Designing a minibinder against an HxlR-type protein

The target is an HTH hxlR-type domain-containing protein from Paracoccaceae.

Target sequence: MAQSPAALPFPADVMSSRCPSREVLRQMTSRWGLLVLIALRDETLRFAEIRRRIDGVSERMLSETLGNLVRLGLVTRQDHGEVPPRVDYTLTPLGHEAAERLFAFARWIEDSLPDFAVGDPSLPTP

Starting binder sequence: GKEELMKELFEVLKKILGEEHLKVLEELYKEYKKSKGNEEKQEEYKEIAEDLVDYALEKNPDDKEALDRFIKIYKEFQ

Structure prediction before any mutation:
Amino acid sequence: MAQSPAALPFPADVMSSRCPSREVLRQMTSRWGLLVLIALRDETLRFAEIRRRIDGVSERMLSETLGNLVRLGLVTRQDHGEVPPRVDYTLTPLGHEAAERLFAFARWIEDSLPDFAVGDPSLPTP
Amino acid sequence: GKEELMKELFEVLKKILGEEHLKVLEELYKEYKKSKGNEEKQEEYKEIAEDLVDYALEKNPDDKEALDRFIKIYKEFQ
Repeated sequence: MAQSPAALPFPADVMSSRCPSREVLRQMTSRWGLLVLIALRDETLRFAEIRRRIDGVSERMLSETLGNLVRLGLVTRQDHGEVPPRVDYTLTPLGHEAAERLFAFARWIEDSLPDFAVGDPSLPTP
Repeated sequence: GKEELMKELFEVLKKILGEEHLKVLEELYKEYKKSKGNEEKQEEYKEIAEDLVDYALEKNPDDKEALDRFIKIYKEFQ
């Protein structure tokens, strides 16, 4: 278990603010968490490579997001023990399952974009 | 200027990485400066610097202000 199961002798409930599943939900569906999981779908990446793929994320936000995903057991952080540090990020098996579901969700948004009631032509493209 | 901000960053990284690692970082900084005009090497060193920001933030979040300055400097260099 990537999350502490302190309250889980009974079914998890994402609708409860006291259930640990709520934090998993928040991290997986956050703008940066969702995008990080998608970026790692098919390969191991270093921090700089992930940031290059995710337009608009700050170094601080990406580092925090990666740390949270590692703590949740969705991402493995491999510190190769080099100087300077070489750190690689890879999806765990559970992370891959999450990323596939989130990718499908993101694809649905992209494919359905003409159908959304968006009235703001200033929506950012990059 | 930029050299003063880089010295500040090195002091923060010295605290996080320790004396042993600092010597290697100083050599990398010298190589970065010598690689001016070689775009492939410049990009490689910029990515190493960006990876170091992540490493430092993960190991020691108390140095937020110095790391914020490093990030600003990095963005000015591209």

All structures here are predicted, and every change in binding is computed from them rather than measured.

The first design makes the substitutions H21F and I71N in the starting binder, and it ranks far worse. Originally, H21 rests against target V83, while I71 only grazes target R60. The altered binder cannot be placed reliably on the target, so there are no new contacts to show which substitution is responsible.

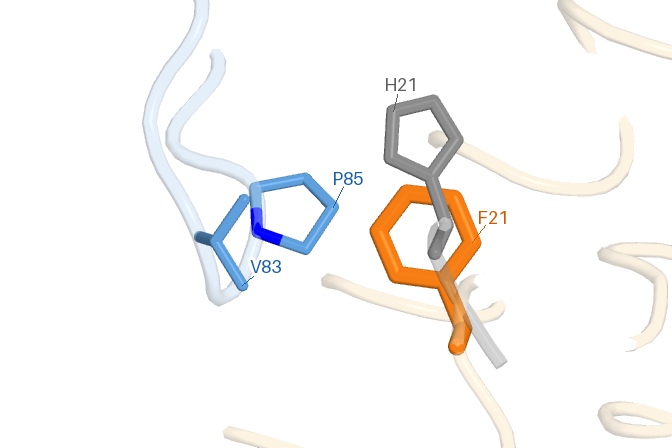
H21F near target V83 and P85, with the old side chain in gray, the new one in orange and target residues in blue. Throughout, dashed lines are the polar contacts of just the one model drawn; the description keeps to bonds found in a majority of the models.

With D51F and K64L, predicted binding is much weaker than at the start. D51 forms a salt bridge with target R46 and a hydrogen bond to the backbone of target A48, whereas K64 hardly reaches target R60. Phenylalanine can make neither polar interaction, a plausible cause, although the new complex is too uncertain to inspect.

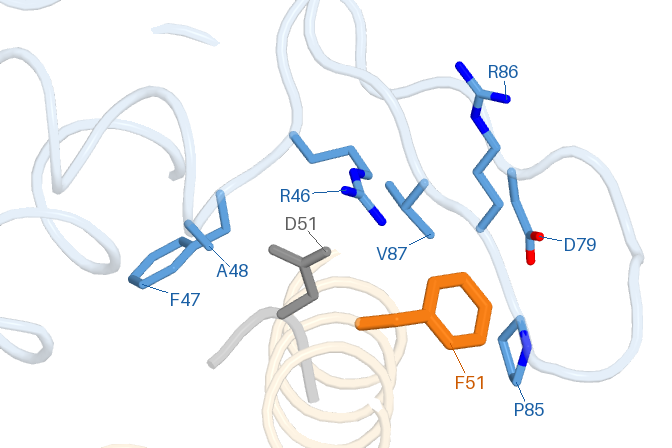
D51F with target R46, F47, A48 and P85.

Next come E47D and E58Q, which the calculation strongly favors over the starting binder. The shorter D47 keeps the salt bridge to target R52 and the contact with target A48. It gives up the bridge to target R46, against which binder D51 now packs. Q58 still lies against target R77, but trades its salt bridge there for hydrogen bonds to the side chain and backbone of target S63. An amide can donate hydrogen bonds as well as accept them, which may suit this spot, though either substitution could supply the gain. Both are carried forward in what is now the current lead.

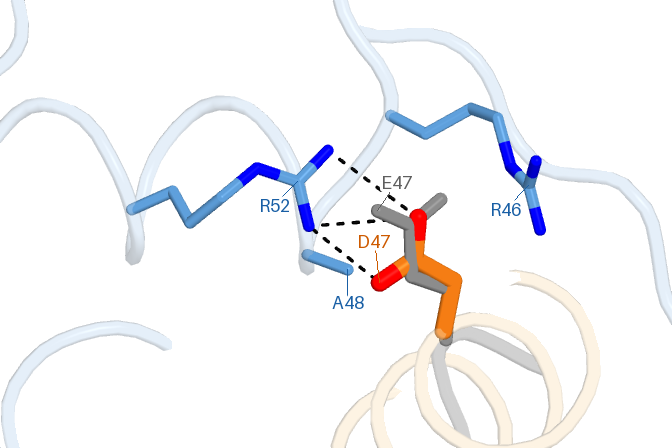
E47D with target R46, A48 and R52.

Adding K59Q and Y74F gives a design that ranks worse than the current lead. Binder position 59 has no consistent target contact before or after. Y74 lies against target E59 and hydrogen-bonds to it, while F74, lacking the hydroxyl, only brushes it. That loss may contribute, as may the separation of binder L28 from target P84.

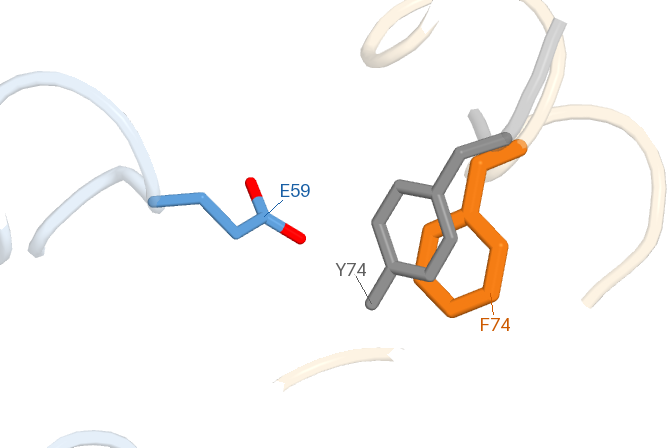
Y74F beside target E59.

The pair L28V and D54Y is strongly disfavored. In the current lead, L28 contacts target P84, and D54 sits against target F47 while hydrogen-bonding to target S63 and Y89. Tyrosine may be too bulky for that site and valine too short to reach the proline, but no dependable model of the complex emerges to check either idea.

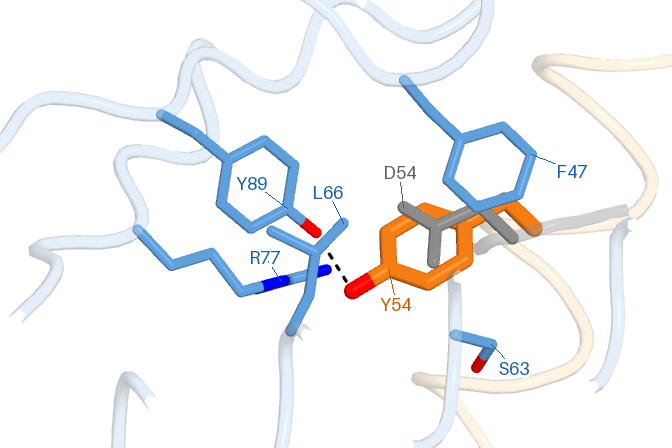
D54Y with target F47, S63 and Y89.

For D47L with Y74R, predicted binding is weaker. L47 touches target A48 and R52 but has no charge to pair with the arginine. R74 forms a salt bridge with target E59 as binder K75 loses its own, so that bridge seems merely to change hands. Binder E50 also gains a bridge to target R52 while losing its packing against target F47 and R51.

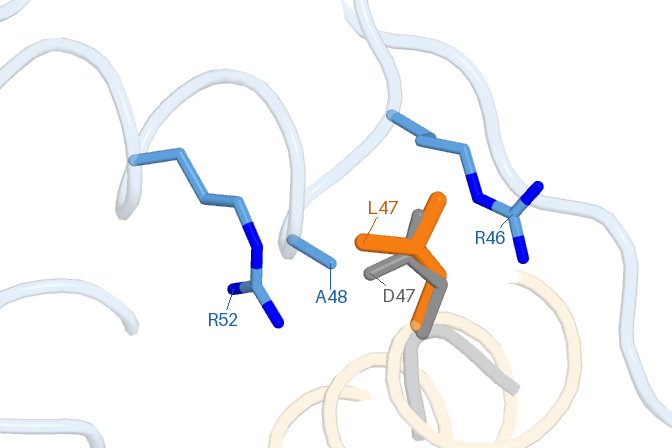
D47L with target R46, A48 and R52.

A design carrying Y29R and Q58S ranks far worse. Binder position 29 makes no lasting target contact in either form. S58 hydrogen-bonds to target R77 but lacks glutamine's bonds to target S63, probably because it is too short to span the two. Binder L28, Y55 and L57 also lose contact with target P84, V87 and R60, respectively.

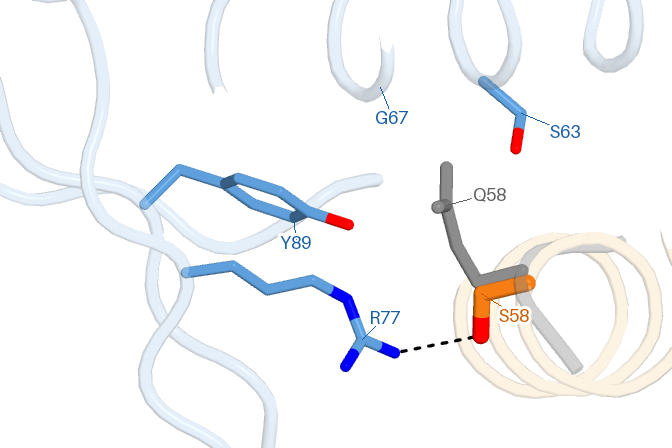
Q58S with target S63, G67, R77 and Y89.

Combining E20S with D51M is heavily disfavored by the calculation. E20, in the binder's second helix, only skims target V83, whereas D51 engages both target R46 and the backbone of A48. The binder's placement becomes uncertain, but the loss of the aspartate's charge and hydrogen bond seems the likelier cause.

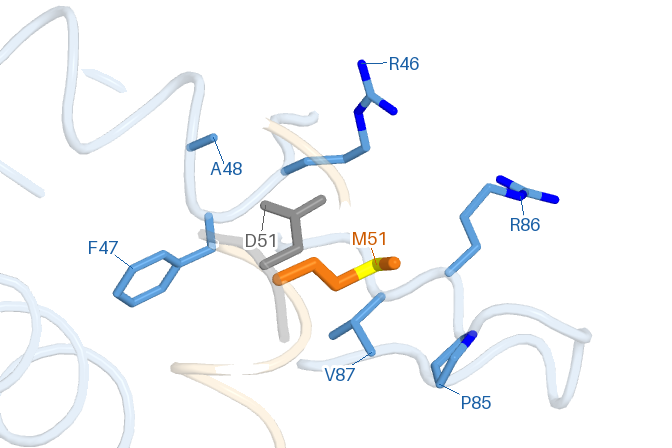
D51M with target R46, F47, A48 and P85.

With K75H and F77L, predicted binding is stronger. In the binder's fourth helix, H75 replaces lysine's salt bridge to target E59 with a hydrogen bond and close packing, taking over the interactions that binder Y74 now loses. Removing the lysine may also relieve repulsion from nearby target R51, and binder I71 settles against target R60. Binder position 77 has no stable target contact either way, so histidine is the likelier cause, though it is not tested alone. Both substitutions join E47D and E58Q in the current lead.

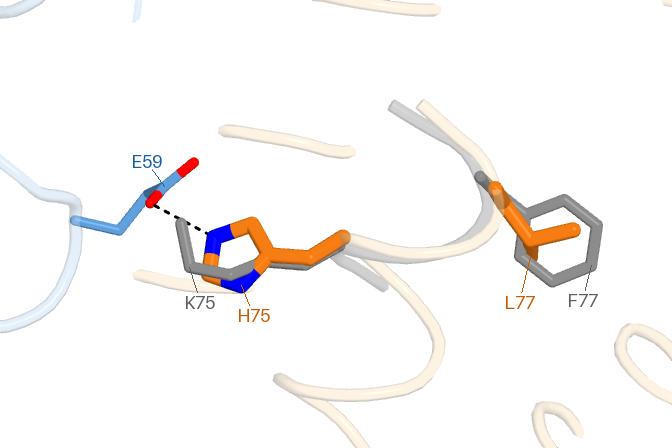
K75H and F77L with target E59.

The design with L25F and L52Q ranks far below the current lead. L25 lightly touches target P84, while F25 finds no regular partner on the target. Q52 exchanges leucine's packing against target P85 for a hydrogen bond to that proline's backbone, perhaps a poor trade beside a nonpolar ring. Elsewhere, binder V24 gains contact with target P84, and binder I71 parts from target R60.

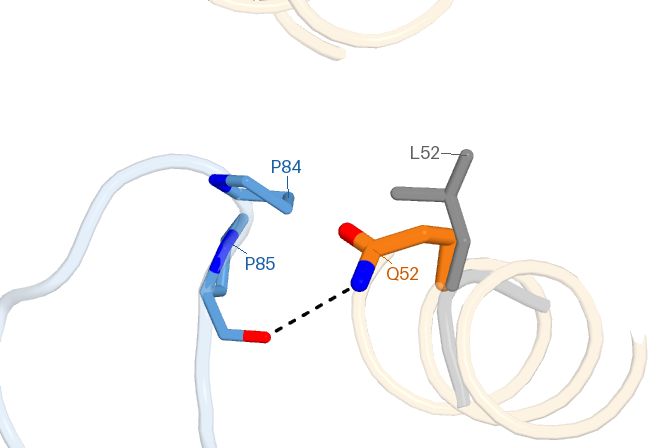
L52Q with target P84 and P85.

Pairing Y29F with Q58S makes predicted binding much weaker. Binder position 29 again lacks a consistent target contact, and S58 again bonds to target R77 instead of S63, while binder L57 leaves target R60. A similar result with two very different residues at position 29 points toward the serine, although both designs also remove Y29.

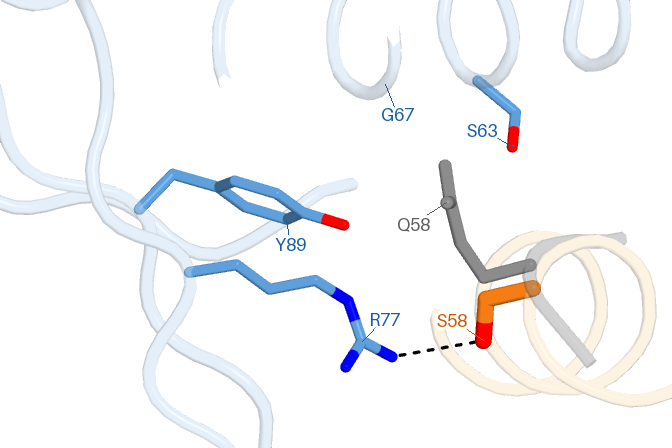
Q58S with target S63, G67, R77 and Y89.

I48L and Y74M together are disfavored. I48 rests against target P84, but its isomer leucine only grazes target R46, suggesting that the shape of the side chain matters as well as its nonpolar character. M74 loses what was by now a marginal contact with target E59.

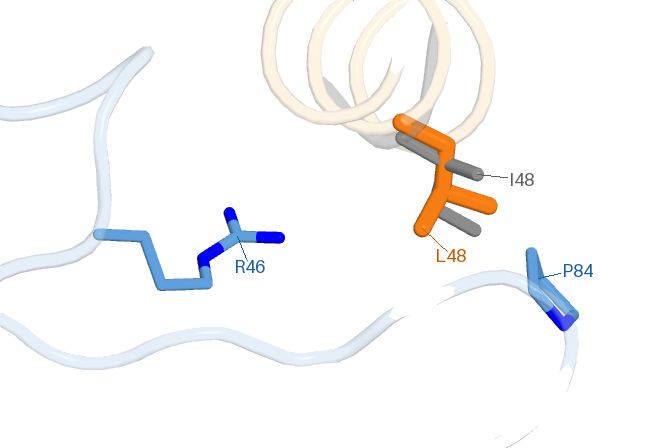
I48L with target R46 and P84.

With D47N and Q58F, the design ranks far worse. N47 stays against target A48 but reduces the salt bridge with target R52 to a hydrogen bond, and binder E43 picks up a bridge to that arginine. F58 lies against target R77 and cannot hydrogen-bond to target S63. Either polar loss could contribute, as could the lost packing of binder E50 and I71 against target F47 and R60, respectively.

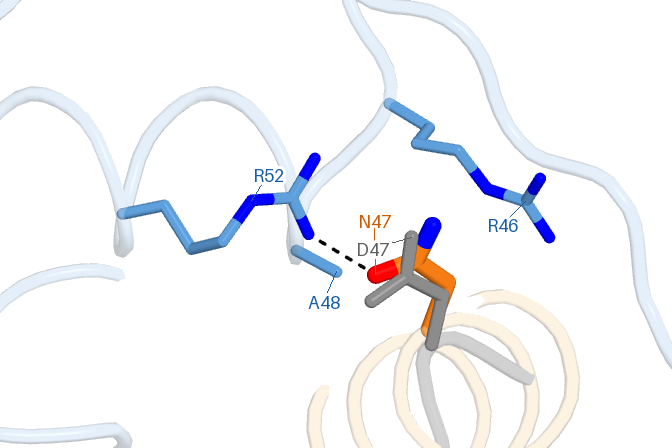
D47N with target R46, A48 and R52.

The substitutions D51S and Q58S give much weaker predicted binding. S51 loses the hold on target R46 and A48 and merely brushes target P85, while S58 bonds to target R77. Binder D54 also loses its hydrogen bond to target S63, so neither position 54 nor 58 now bonds to that serine. The two short side chains appear unable to sustain the third helix's polar network.

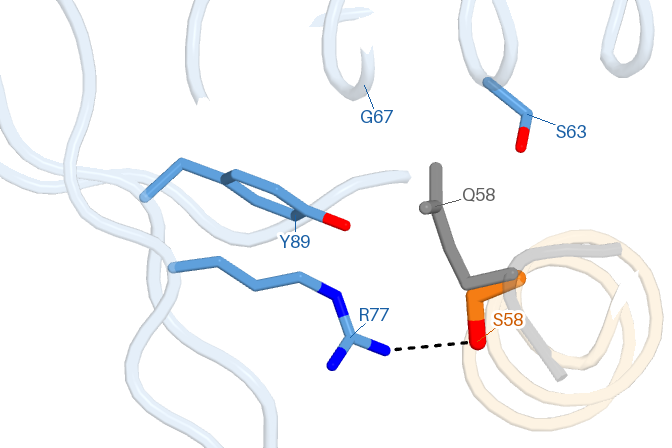
Q58S with target S63, G67, R77 and Y89.

Introducing D47Y and L57W is strongly disfavored by the calculation. Y47 spreads across target R46, A48, E49 and R52, and W57 adds target E64 to leucine's contacts with R60 and S63. However, position 47 loses its salt bridge, and binder Q58 loses its bond to the side chain of target S63. The broader packing apparently does not compensate, even with binder E43 and E50 now bridging to target R52.

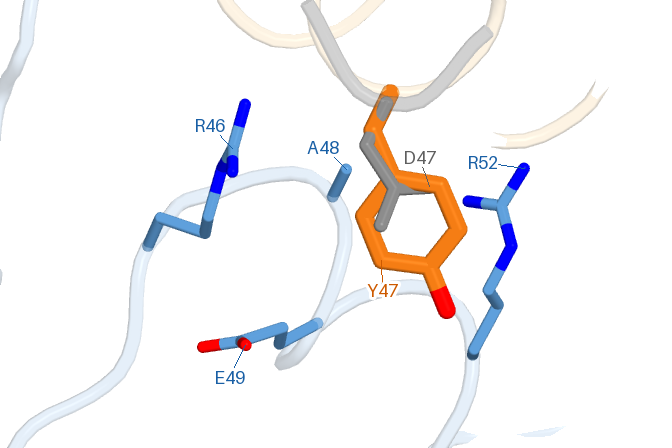
D47Y with target R46, A48, E49 and R52.

A design with D51T and D54N ranks much worse. N54 preserves aspartate's contacts with target F47, S63 and Y89, whereas T51 gives up target R46 and A48 to rest against P85. Several binder contacts along the target loop from V83 to P85 also disappear. The contacts implicate position 51, though the charge lost at position 54 may matter too.

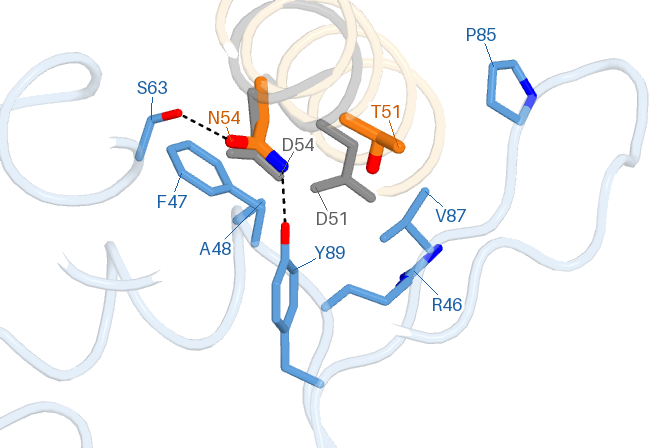
D54N and D51T with target R46, F47, A48, S63, P85 and Y89.

When D47Y accompanies D51A, predicted binding is far weaker. The pair removes the carboxylates that bridge to target R52 and R46, and no reliable arrangement of the complex is found. Every design that replaces D51 has fared much worse, which suggests a central role, although each also carries a second substitution.

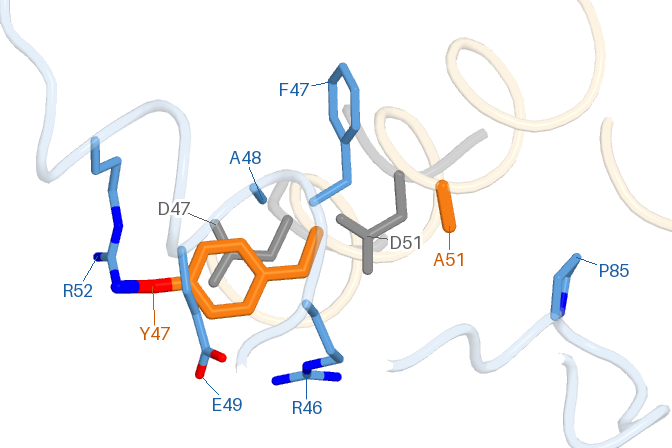
D47Y and D51A with target R46, A48 and R52.

The combination of L57Q and I71L ranks worse than the current lead. Q57 keeps leucine's contact with target S63 but loses that with target R60, while L71 meets R60 as isoleucine did. Leucine at position 57 may be better suited to lying along the nonpolar part of the arginine side chain.

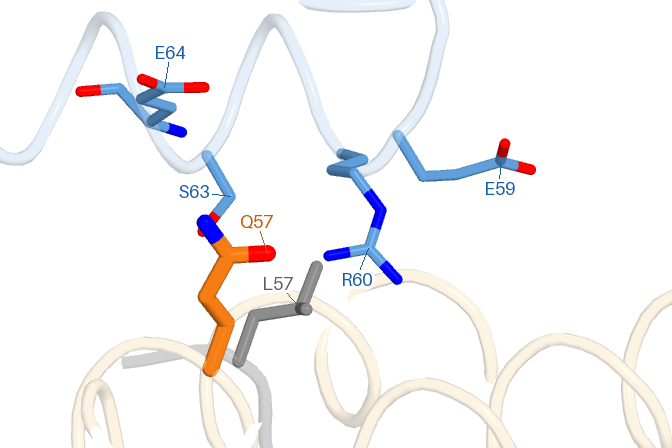
L57Q with target E59, R60, S63 and E64.

The best design overall carries E47D, E58Q, K75H and F77L. It ranks far better than the starting binder, and its interface is predicted with confidence.

Final binder sequence: GKEELMKELFEVLKKILGEEHLKVLEELYKEYKKSKGNEEKQEEYKDIAEDLVDYALQKNPDDKEALDRFIKIYHELQ

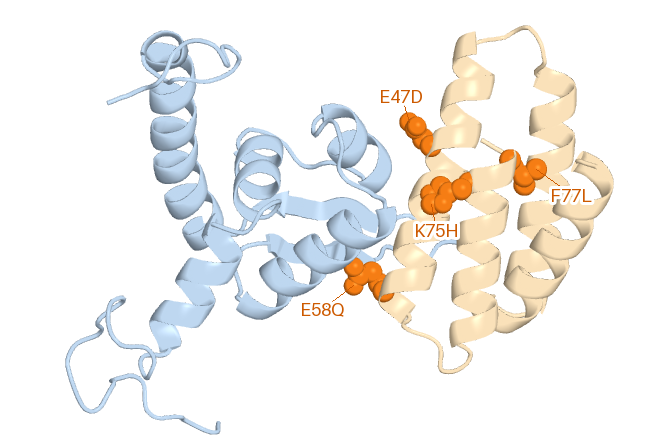
The final complex, with the target in pale blue, the binder in pale orange and the side chains that differ from the start as orange spheres.

Against this target, the predictions favor an interface carried by the binder's third helix. They favor aspartate at position 51 for target R46 and the A48 backbone, aspartate at 47 for target R52, aspartate at 54 for target F47, S63 and Y89, and glutamine at 58 to span target S63 and R77. Around these polar contacts, they favor nonpolar packing: binder L28, I48 and L52 against target P84 and P85, and binder L57 against target R60. In the fourth helix, histidine at 75, tested together with leucine at 77, is preferred to lysine beside target E59 and R51.

Because the substitutions all come in pairs, these preferences for single positions are inferences. The predictions argue most consistently against replacing D51 or putting serine or phenylalanine at position 58. They also discourage removing the negative charge at 47, making 52 or 57 polar, and trading salt bridges or hydrogen bonds for aromatic bulk.